# Mutating a minibinder against a nucleotide modification associated domain-containing protein

The target was a nucleotide modification associated domain-containing protein, or possibly one domain of it, and the binder was a 91-residue minibinder. All structures and binding effects described here were computed, and none was measured.

Target sequence: MNKTDKHKEICKRLNELYAAKNKDYGDSFGIGFKEYGLVMPSIRLDDKLSRYKQLIKNKAEVKDESIIDTLMDLANYSIMTIIELENEDTE

Starting design: MSREQRRQQRVAERLARKRERIIKRAKRLAGGSEQKRELDAYIAFAKAAGYIVTEAIKFGRDYDEALRSYRRAIRDLERLARRLRREKRRQ

Computed backbone of the complex, before any changes:
């Protein structure tokens, strides 16, 4: 599988993860974005980046799956922020 | 709500009370429009961080990283209040 096809596969997995969380939690991200604006997702993104930095400092004790999970959360928070910005523009 | 969620909620409530005490003090110290704009940004950040902790407790995820960000946001507010006090004493 070339990297373009793998990128597409990962995007599909990101969507599946997002859909599963939305099923259980509702649109709490959208609610928080409406109340707090861009500040709220900035904290979510920083939290995941900080965890990534912590994991790579201790990589000998960390499974790659933990790093991948953190990056998946970071990517989805980025996509979720884009969704809210685009919805805001379509008023 | 589980026993662990109740403990987490008590921690979040103590932090919220500390945050509000610092905000009240900082508002009394901020004089000009530049200081007030800066204070408003710090307040927004701390309140958004508190919201994220509330979500982490409700959904049972990411509590430790949300709590660290909340504590940091409150420390940043406290440092700002101390700086505002120093600046007021020089006037």
């Amino acid at each position: 599988m070339n990297k373009t096809d793998k990128h597409k596969e990962i995007c599909k997995r990101l969507n599946e993860l997002y859909a599963a969380k939305n099923k259980d939690y509702g649109d709490s991200f959208g609610i928080g974005f409406k109340e707090y604006g861009l500040v709220m997702p900035s904290i979510r993104l920083d939290d995941k980046l900080s965890r990534y930095k912590q994991l790579i400092k201790n990589k000998a004790e960390v499974k790659d799956e933990s790093i991948i999970d953190t990056l998946m959360d970071l990517a989805n928070y980025s996509i979720m922020t884009i969704i809210e910005l685009e919805n805001e523009d379509t008023e | 709500m589980s026993r662990e969620q109740r403990r987490q909620q008590r921690v979040a409530e103590r932090l919220a009370r500390k945050r509000e005490r610092i905000i009240k003090r900082a508002k009394r110290l901020a004089g000009g429009s530049e200081q007030k704009r800066e204070l408003d940004a710090y307040i927004a950040f701390a309140k958004a961080a508190g919201y994220i902790v509330t979500e982490a407790i409700k959904f049972g995820r990411d509590y430790d990283e949300a709590l660290r960000s909340y504590r940091r946001a409150i420390r940043d507010l406290e440092r700002l209040a101390r700086r505002l006090r120093r600046e007021k004493r020089r006037q």

The starting design met the target with its second and third helices and the loop between them. On helix 2, Phe45, Ala48, Tyr51 and Ile52 covered a largely nonpolar patch formed by target Gly32, Tyr36, Val39, Met40 and Ile43. Farther along, binder Glu55 reached target Ser28 and Arg44, and binder Phe59 lay against target Tyr25 and Ser28.

In the binder's loop, Arg61 and Asp62 formed salt bridges with target Asp73 and Lys48, respectively. On helix 3, Glu65, Ser69 and Arg72 faced a charged stretch of the target running from Asp46 to Lys48. Each new design was made from the best one so far, called the incumbent, and compared with it.

1. K58R ranked higher than the starting design and became the incumbent. Neither lysine nor arginine at this helix 2 position held a steady contact with the target. The mutation kept the positive charge, and the contacts did not explain the gain.

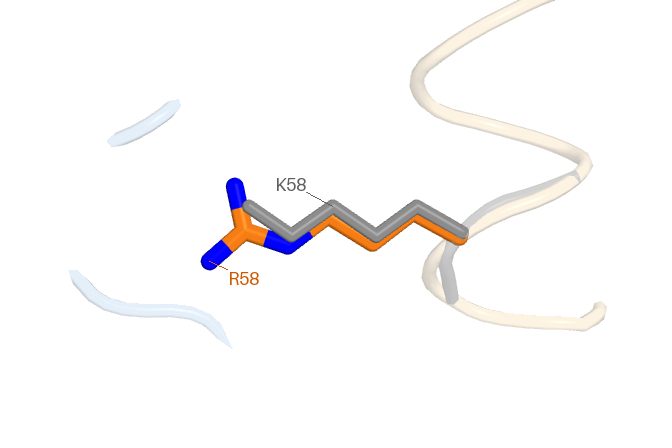
K58R, with the old side chain in gray and the new one in orange; target residues, blue in these close-ups, are too distant to be drawn here. Here and below, any dashes link polar atoms that lie close in one sampled model; the description keeps to bonds found in a majority of the models.

2. R61E and E65R together were predicted to weaken binding greatly. In the incumbent, loop residue Arg61 rested on target Tyr25 near target Lys21, and Glu65 on helix 3 formed a salt bridge with target Lys48. With both charges reversed, the binder could not be placed reliably. Repulsion between the new arginine and target Lys48 was a plausible cause, but neither mutation was tested alone.

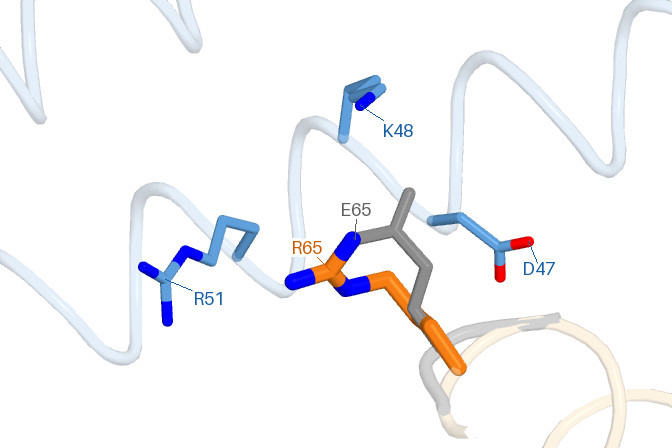
E65R beside target Asp47, Lys48 and Arg51.

3. The design pairing I52M with R61F ranked far lower. Ile52 on helix 2 had nestled among target Met40, Ile43 and Arg44, and binder Arg61 had leaned on target Tyr25. No trustworthy arrangement of the complex emerged, so the fault could have lain with the more flexible methionine, the loss of the loop's positive charge, or both.

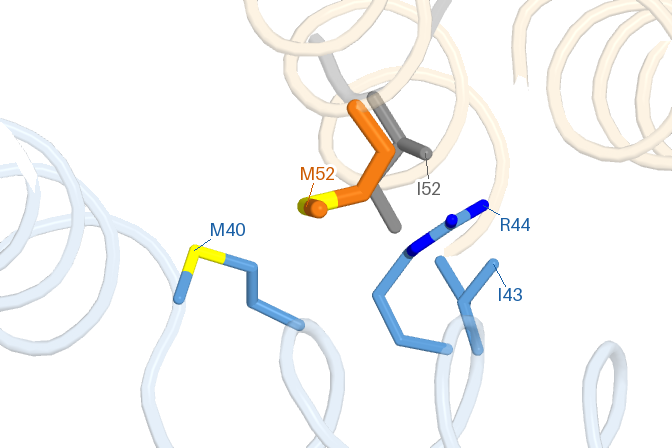
I52M with target Met40, Ile43 and Arg44.

4. A49G with F59I, both on helix 2, was predicted to be harmful. Binder position 49 only grazed target Ile43 as either alanine or glycine, while Ile59 kept the phenylalanine's contact with target Tyr25 but lost that with target Ser28. Glycine also tends to destabilize helices, so either mutation could have contributed.

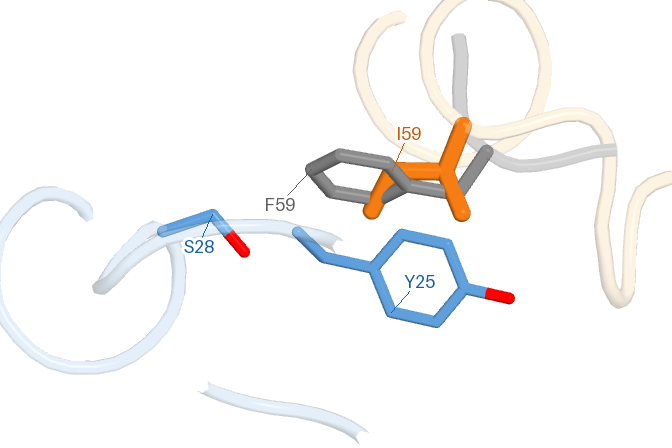
F59I next to target Tyr25 and Ser28.

5. E55P ranked lower than the incumbent. The glutamate on helix 2 had made a hydrogen bond to target Ser28 and a salt bridge with target Arg44, whereas proline hardly reached either. Losing those polar contacts probably mattered, and proline, which lacks a backbone amide hydrogen, may also have disturbed the helix.

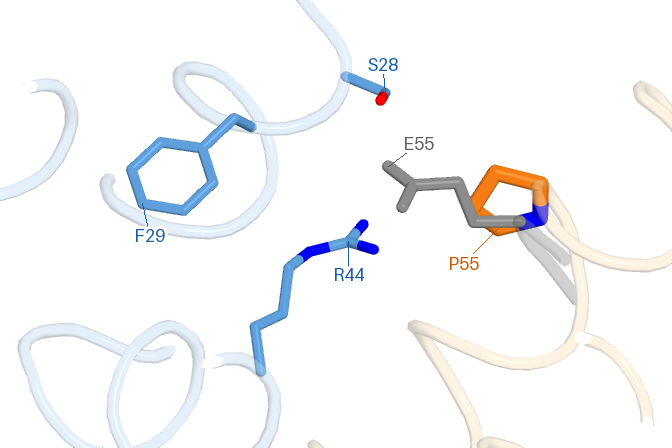
E55P with target Ser28, Phe29 and Arg44.

6. S69V was predicted to be very harmful. The serine on helix 3 had formed a hydrogen bond with target Asp47, and with valine there the binder's placement became uncertain. A branched, nonpolar side chain cannot donate a hydrogen bond, which likely made it a poor neighbor for the carboxylate.

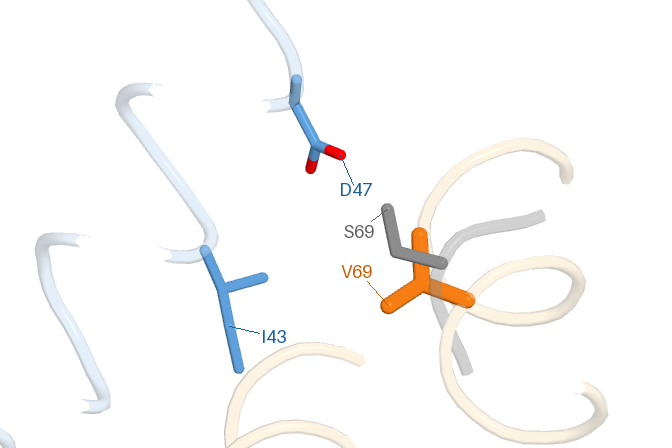
S69V near target Ile43 and Asp47.

7. F59Q ranked far higher and was carried forward. Like phenylalanine, the glutamine at the end of helix 2 lay against target Tyr25, but it added a backbone hydrogen bond with that residue and a hydrogen bond to target Ser28. Binder Arg58 also gained a hydrogen bond to the backbone of target Tyr25, while binder Glu55 lost its bond to target Ser28 and binder Arg61 came off the tyrosine. This edge of the site appeared to reward hydrogen bonding over nonpolar contact alone.

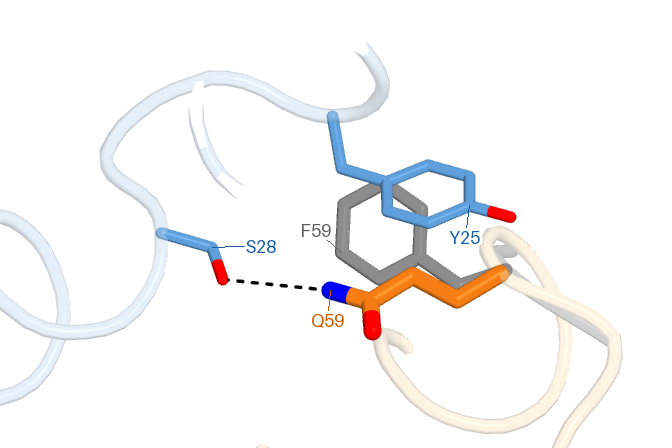
F59Q alongside target Tyr25 and Ser28.

8. S2T was predicted to be harmless, but brought no gain and was not kept. The position lay in a loop at the binder's amino terminus, where neither serine nor threonine engaged the target in any lasting way. A neutral result was consistent with so mild a change outside the interface.

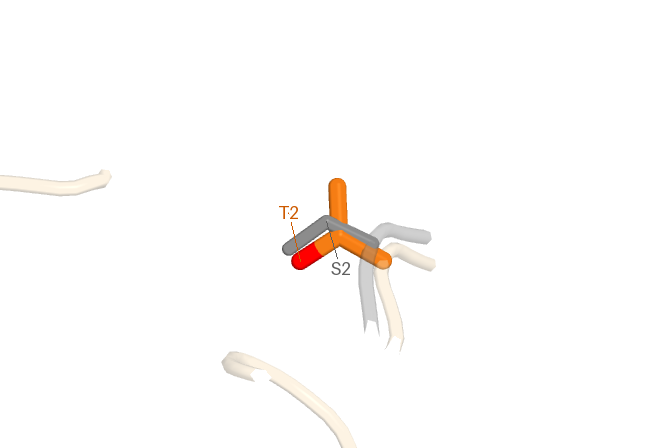
S2T, with no target residue near enough to be drawn.

9. With I52F, the design ranked far lower. Isoleucine had touched target Met40, Ile43 and Arg44, and the phenylalanine kept the methionine and arginine contacts only. Binder Glu55 regained its hydrogen bond to target Ser28, which did not rescue the design. The large, flat ring may have fitted poorly in a space that suited a compact, branched side chain.

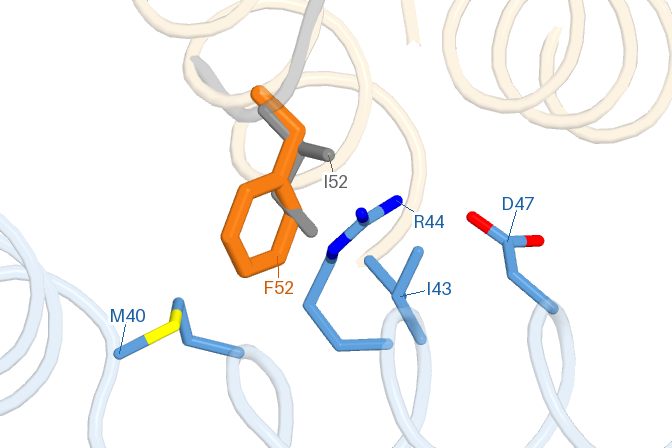
I52F among target Met40, Ile43, Arg44 and Asp47.

10. Y51D was predicted to weaken binding sharply. The tyrosine on helix 2 had covered target Gly32 and Tyr36 and made a hydrogen bond to the backbone of target Ser28. The aspartate design gave no dependable model of the complex. Removing the ring and putting a short, charged group against a mostly nonpolar surface were both likely costs.

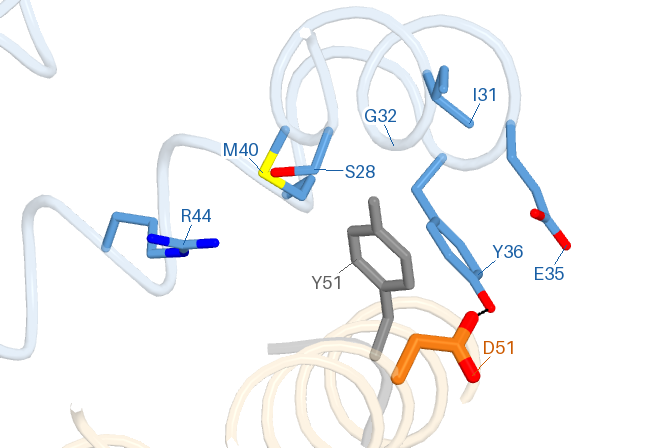
Y51D with target Ser28, Ile31, Gly32, Glu35, Tyr36, Met40 and Arg44.

11. F45Q and Y51F together ranked higher, and both helix 2 mutations entered the incumbent. Binder Gln45 stayed against target Ile43 but gave up target Val39. Binder Phe51 lost the hydrogen bond to the backbone of target Ser28, kept its contacts with target Gly32 and Tyr36, and added one with target Met40. Binder Glu55 again formed a hydrogen bond to target Ser28. The tyrosine hydroxyl thus seemed dispensable, although the gain could not be assigned to either mutation.

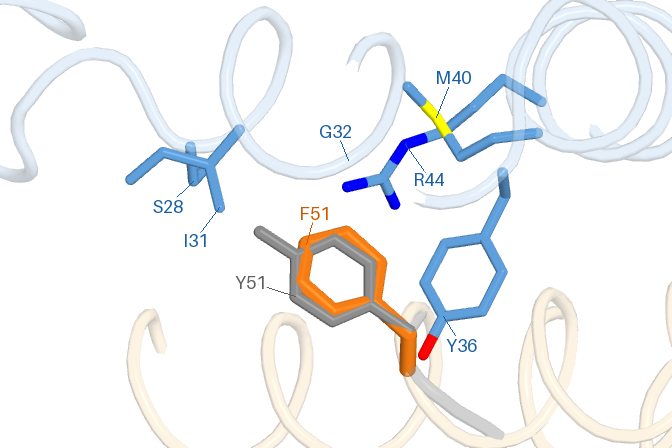
Y51F with target Ser28, Ile31, Gly32, Tyr36, Met40 and Arg44.

12. S69K ranked far below the incumbent. The lysine on helix 3 replaced the serine's hydrogen bond with salt bridges to target Asp46 and Asp47, and contacts shifted elsewhere. Binder Lys47, Phe51 and Arg61 picked up target Tyr36, Ile31 and Tyr25, respectively, but binder Ile52 left target Met40 and Arg61 lost its salt bridge with target Asp73. The long side chain may have nudged the binder out of position. Taken with the valine result, this suggested a need for something both small and polar.

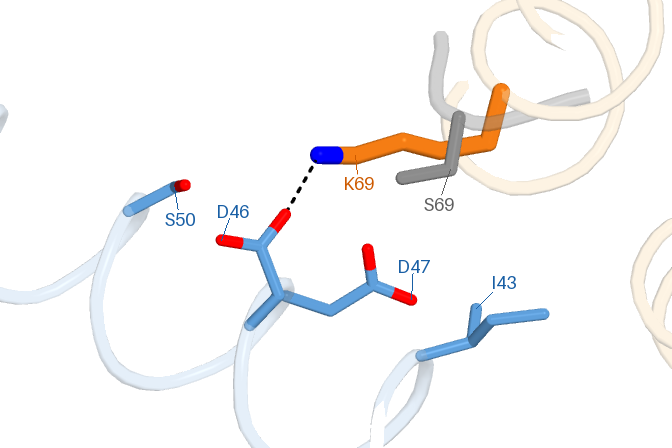
S69K facing target Ile43, Asp46, Asp47 and Ser50.

13. E65N was predicted to be strongly harmful. The glutamate on helix 3 had rested against target Asp47, despite their like charges, and formed a salt bridge with target Lys48. The shorter, neutral asparagine merely brushed target Asp47 and Arg51. A negative charge near the target's lysine and arginine was apparently worth more than the repulsion from its aspartate.

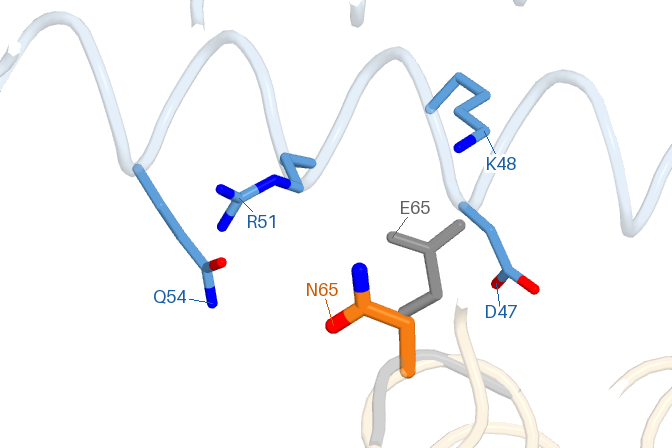
E65N near target Asp47, Lys48, Arg51 and Gln54.

14. Q45R combined with E65D left the ranking about the same, and the incumbent stayed. On helix 2, Arg45 reached target Val39 as well as Ile43. On helix 3, Asp65 lost the salt bridge with target Lys48 and only skimmed target Asp47 and Arg51, much as asparagine had. Keeping the negative charge may have been enough, or the arginine may have offset a loss; the paired mutations could not distinguish these explanations.

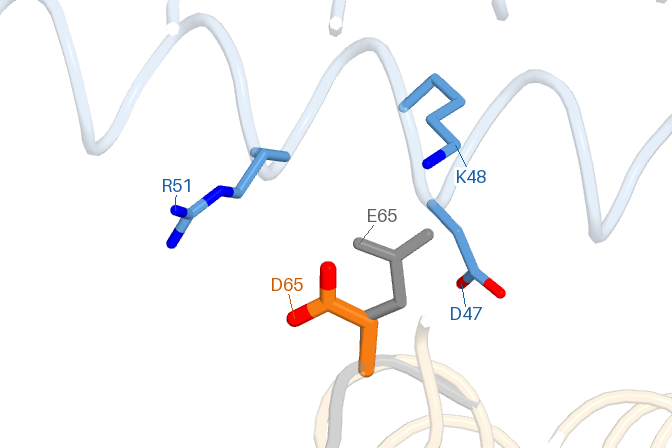
E65D with target Asp47, Lys48 and Arg51.

15. The E65Y design ranked lower. Tyrosine lay against target Asp47 and Arg51 but could not replace the glutamate's salt bridge with target Lys48. Its broader contact may explain why it cost less than asparagine, though both uncharged replacements pointed toward a preference for an acid at this helix 3 position.

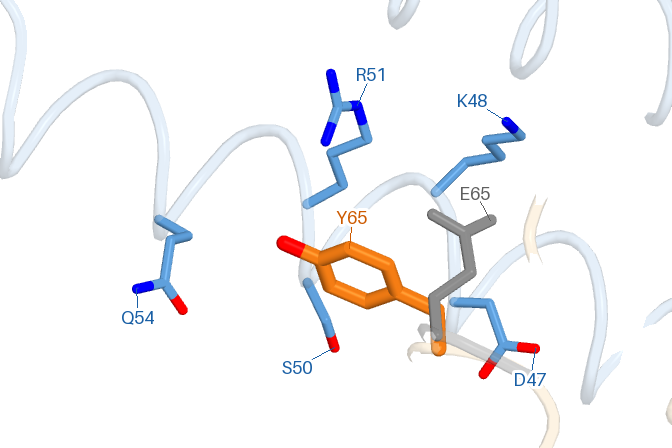
E65Y beside target Asp47, Lys48, Ser50, Arg51 and Gln54.

16. I52F, now made in the incumbent carrying Gln45 and Phe51, was again predicted to weaken binding greatly. This time the ring kept the isoleucine's contacts with target Met40, Ile43 and Arg44. Binder Lys47 gained a contact with target Tyr36, and binder Glu55 no longer pressed against target Ser28. Loss of the target Ile43 contact therefore could not explain both results, leaving side-chain size and shape as the likelier cause.

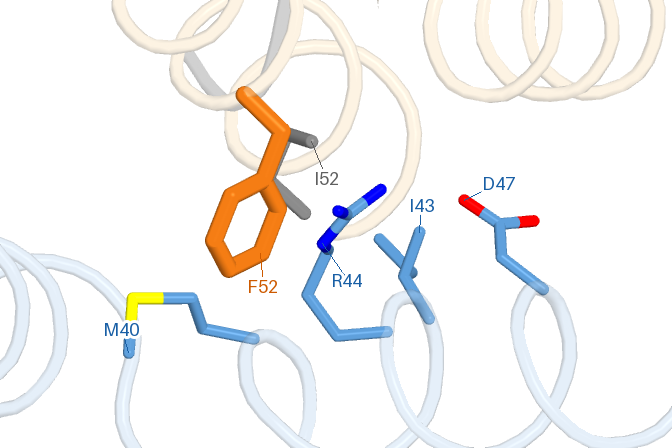
I52F with target Met40, Ile43, Arg44 and Asp47.

17. Q59V was predicted to be harmful. Valine sat against target Asp24 and Tyr25 but lacked the backbone hydrogen bond that glutamine had made with the tyrosine. In the adjoining loop, binder Arg61 lost its salt bridge with target Asp73, although some close approaches between like charges also disappeared. Valine, which branches close to the backbone, may have altered how the end of helix 2 and the loop met the target.

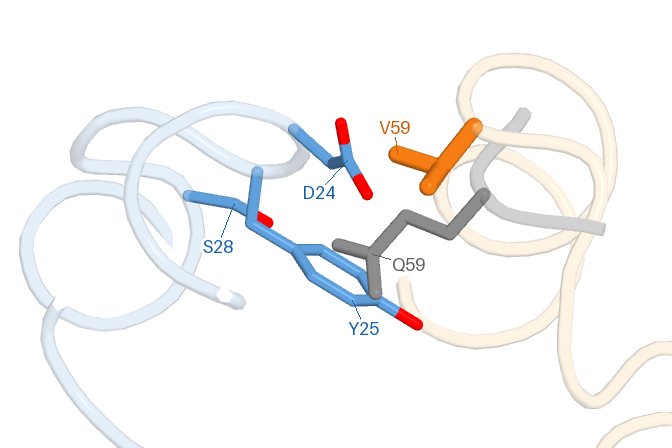
Q59V next to target Asp24, Tyr25 and Ser28.

18. Q45K ranked about level with the incumbent and was not adopted. Lysine touched target Val39 in addition to the glutamine's partner, target Ile43, with no evident benefit. This helix 2 position seemed tolerant, perhaps because long polar side chains can lay their carbon atoms on the nonpolar patch while leaving their tips in water.

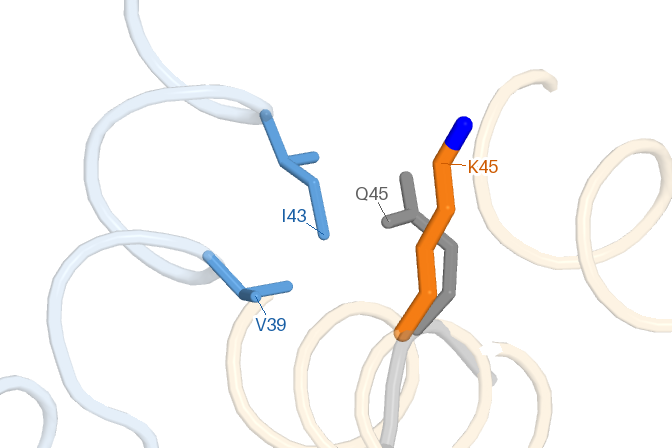
Q45K near target Val39 and Ile43.

The best design overall was design 11, which carried F45Q, Y51F, K58R and F59Q and ranked far higher than the start. Its interface was predicted with confidence.

Final design: MSREQRRQQRVAERLARKRERIIKRAKRLAGGSEQKRELDAYIAQAKAAGFIVTEAIRQGRDYDEALRSYRRAIRDLERLARRLRREKRRQ

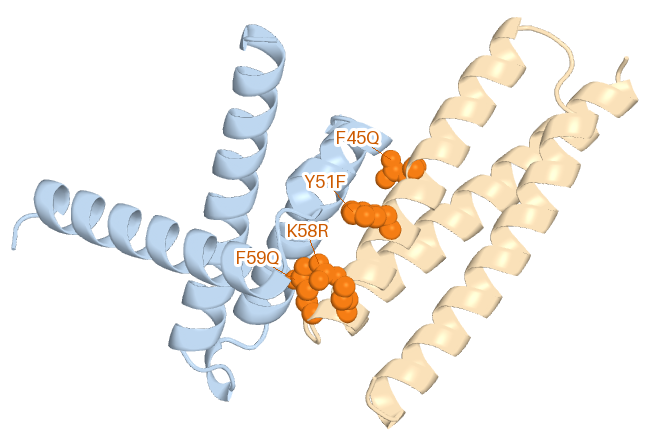
The whole final complex, with the target in pale blue, the binder in pale orange and the side chains that differ from the start as orange spheres.

Against this target, the predictions favored a closely fitted nonpolar center with polar contacts beside it. The center called for isoleucine at binder position 52, against target Met40, Ile43 and Arg44, and an aromatic ring at position 51, over target Gly32 and Tyr36. Binder Ala48 shared that patch but was never varied, and position 45 accepted glutamine or lysine. Near target Tyr25 and Ser28, the preferred binder residues were Glu55, Arg58 and Gln59, all hydrogen bonded in the final model. On helix 3, the predictions favored serine at position 69, facing target Asp47, and an acidic residue at position 65, near target Lys48.

They disfavored a bulky ring at binder position 52, aspartate at 51, proline at 55, valine at 59, uncharged residues at 65, and valine or lysine at 69. Both designs that replaced binder Arg61 also fared badly, though each carried a second mutation. Added contacts, even salt bridges, did not reliably strengthen predicted binding, and a side chain's fit to the available space appeared to matter more.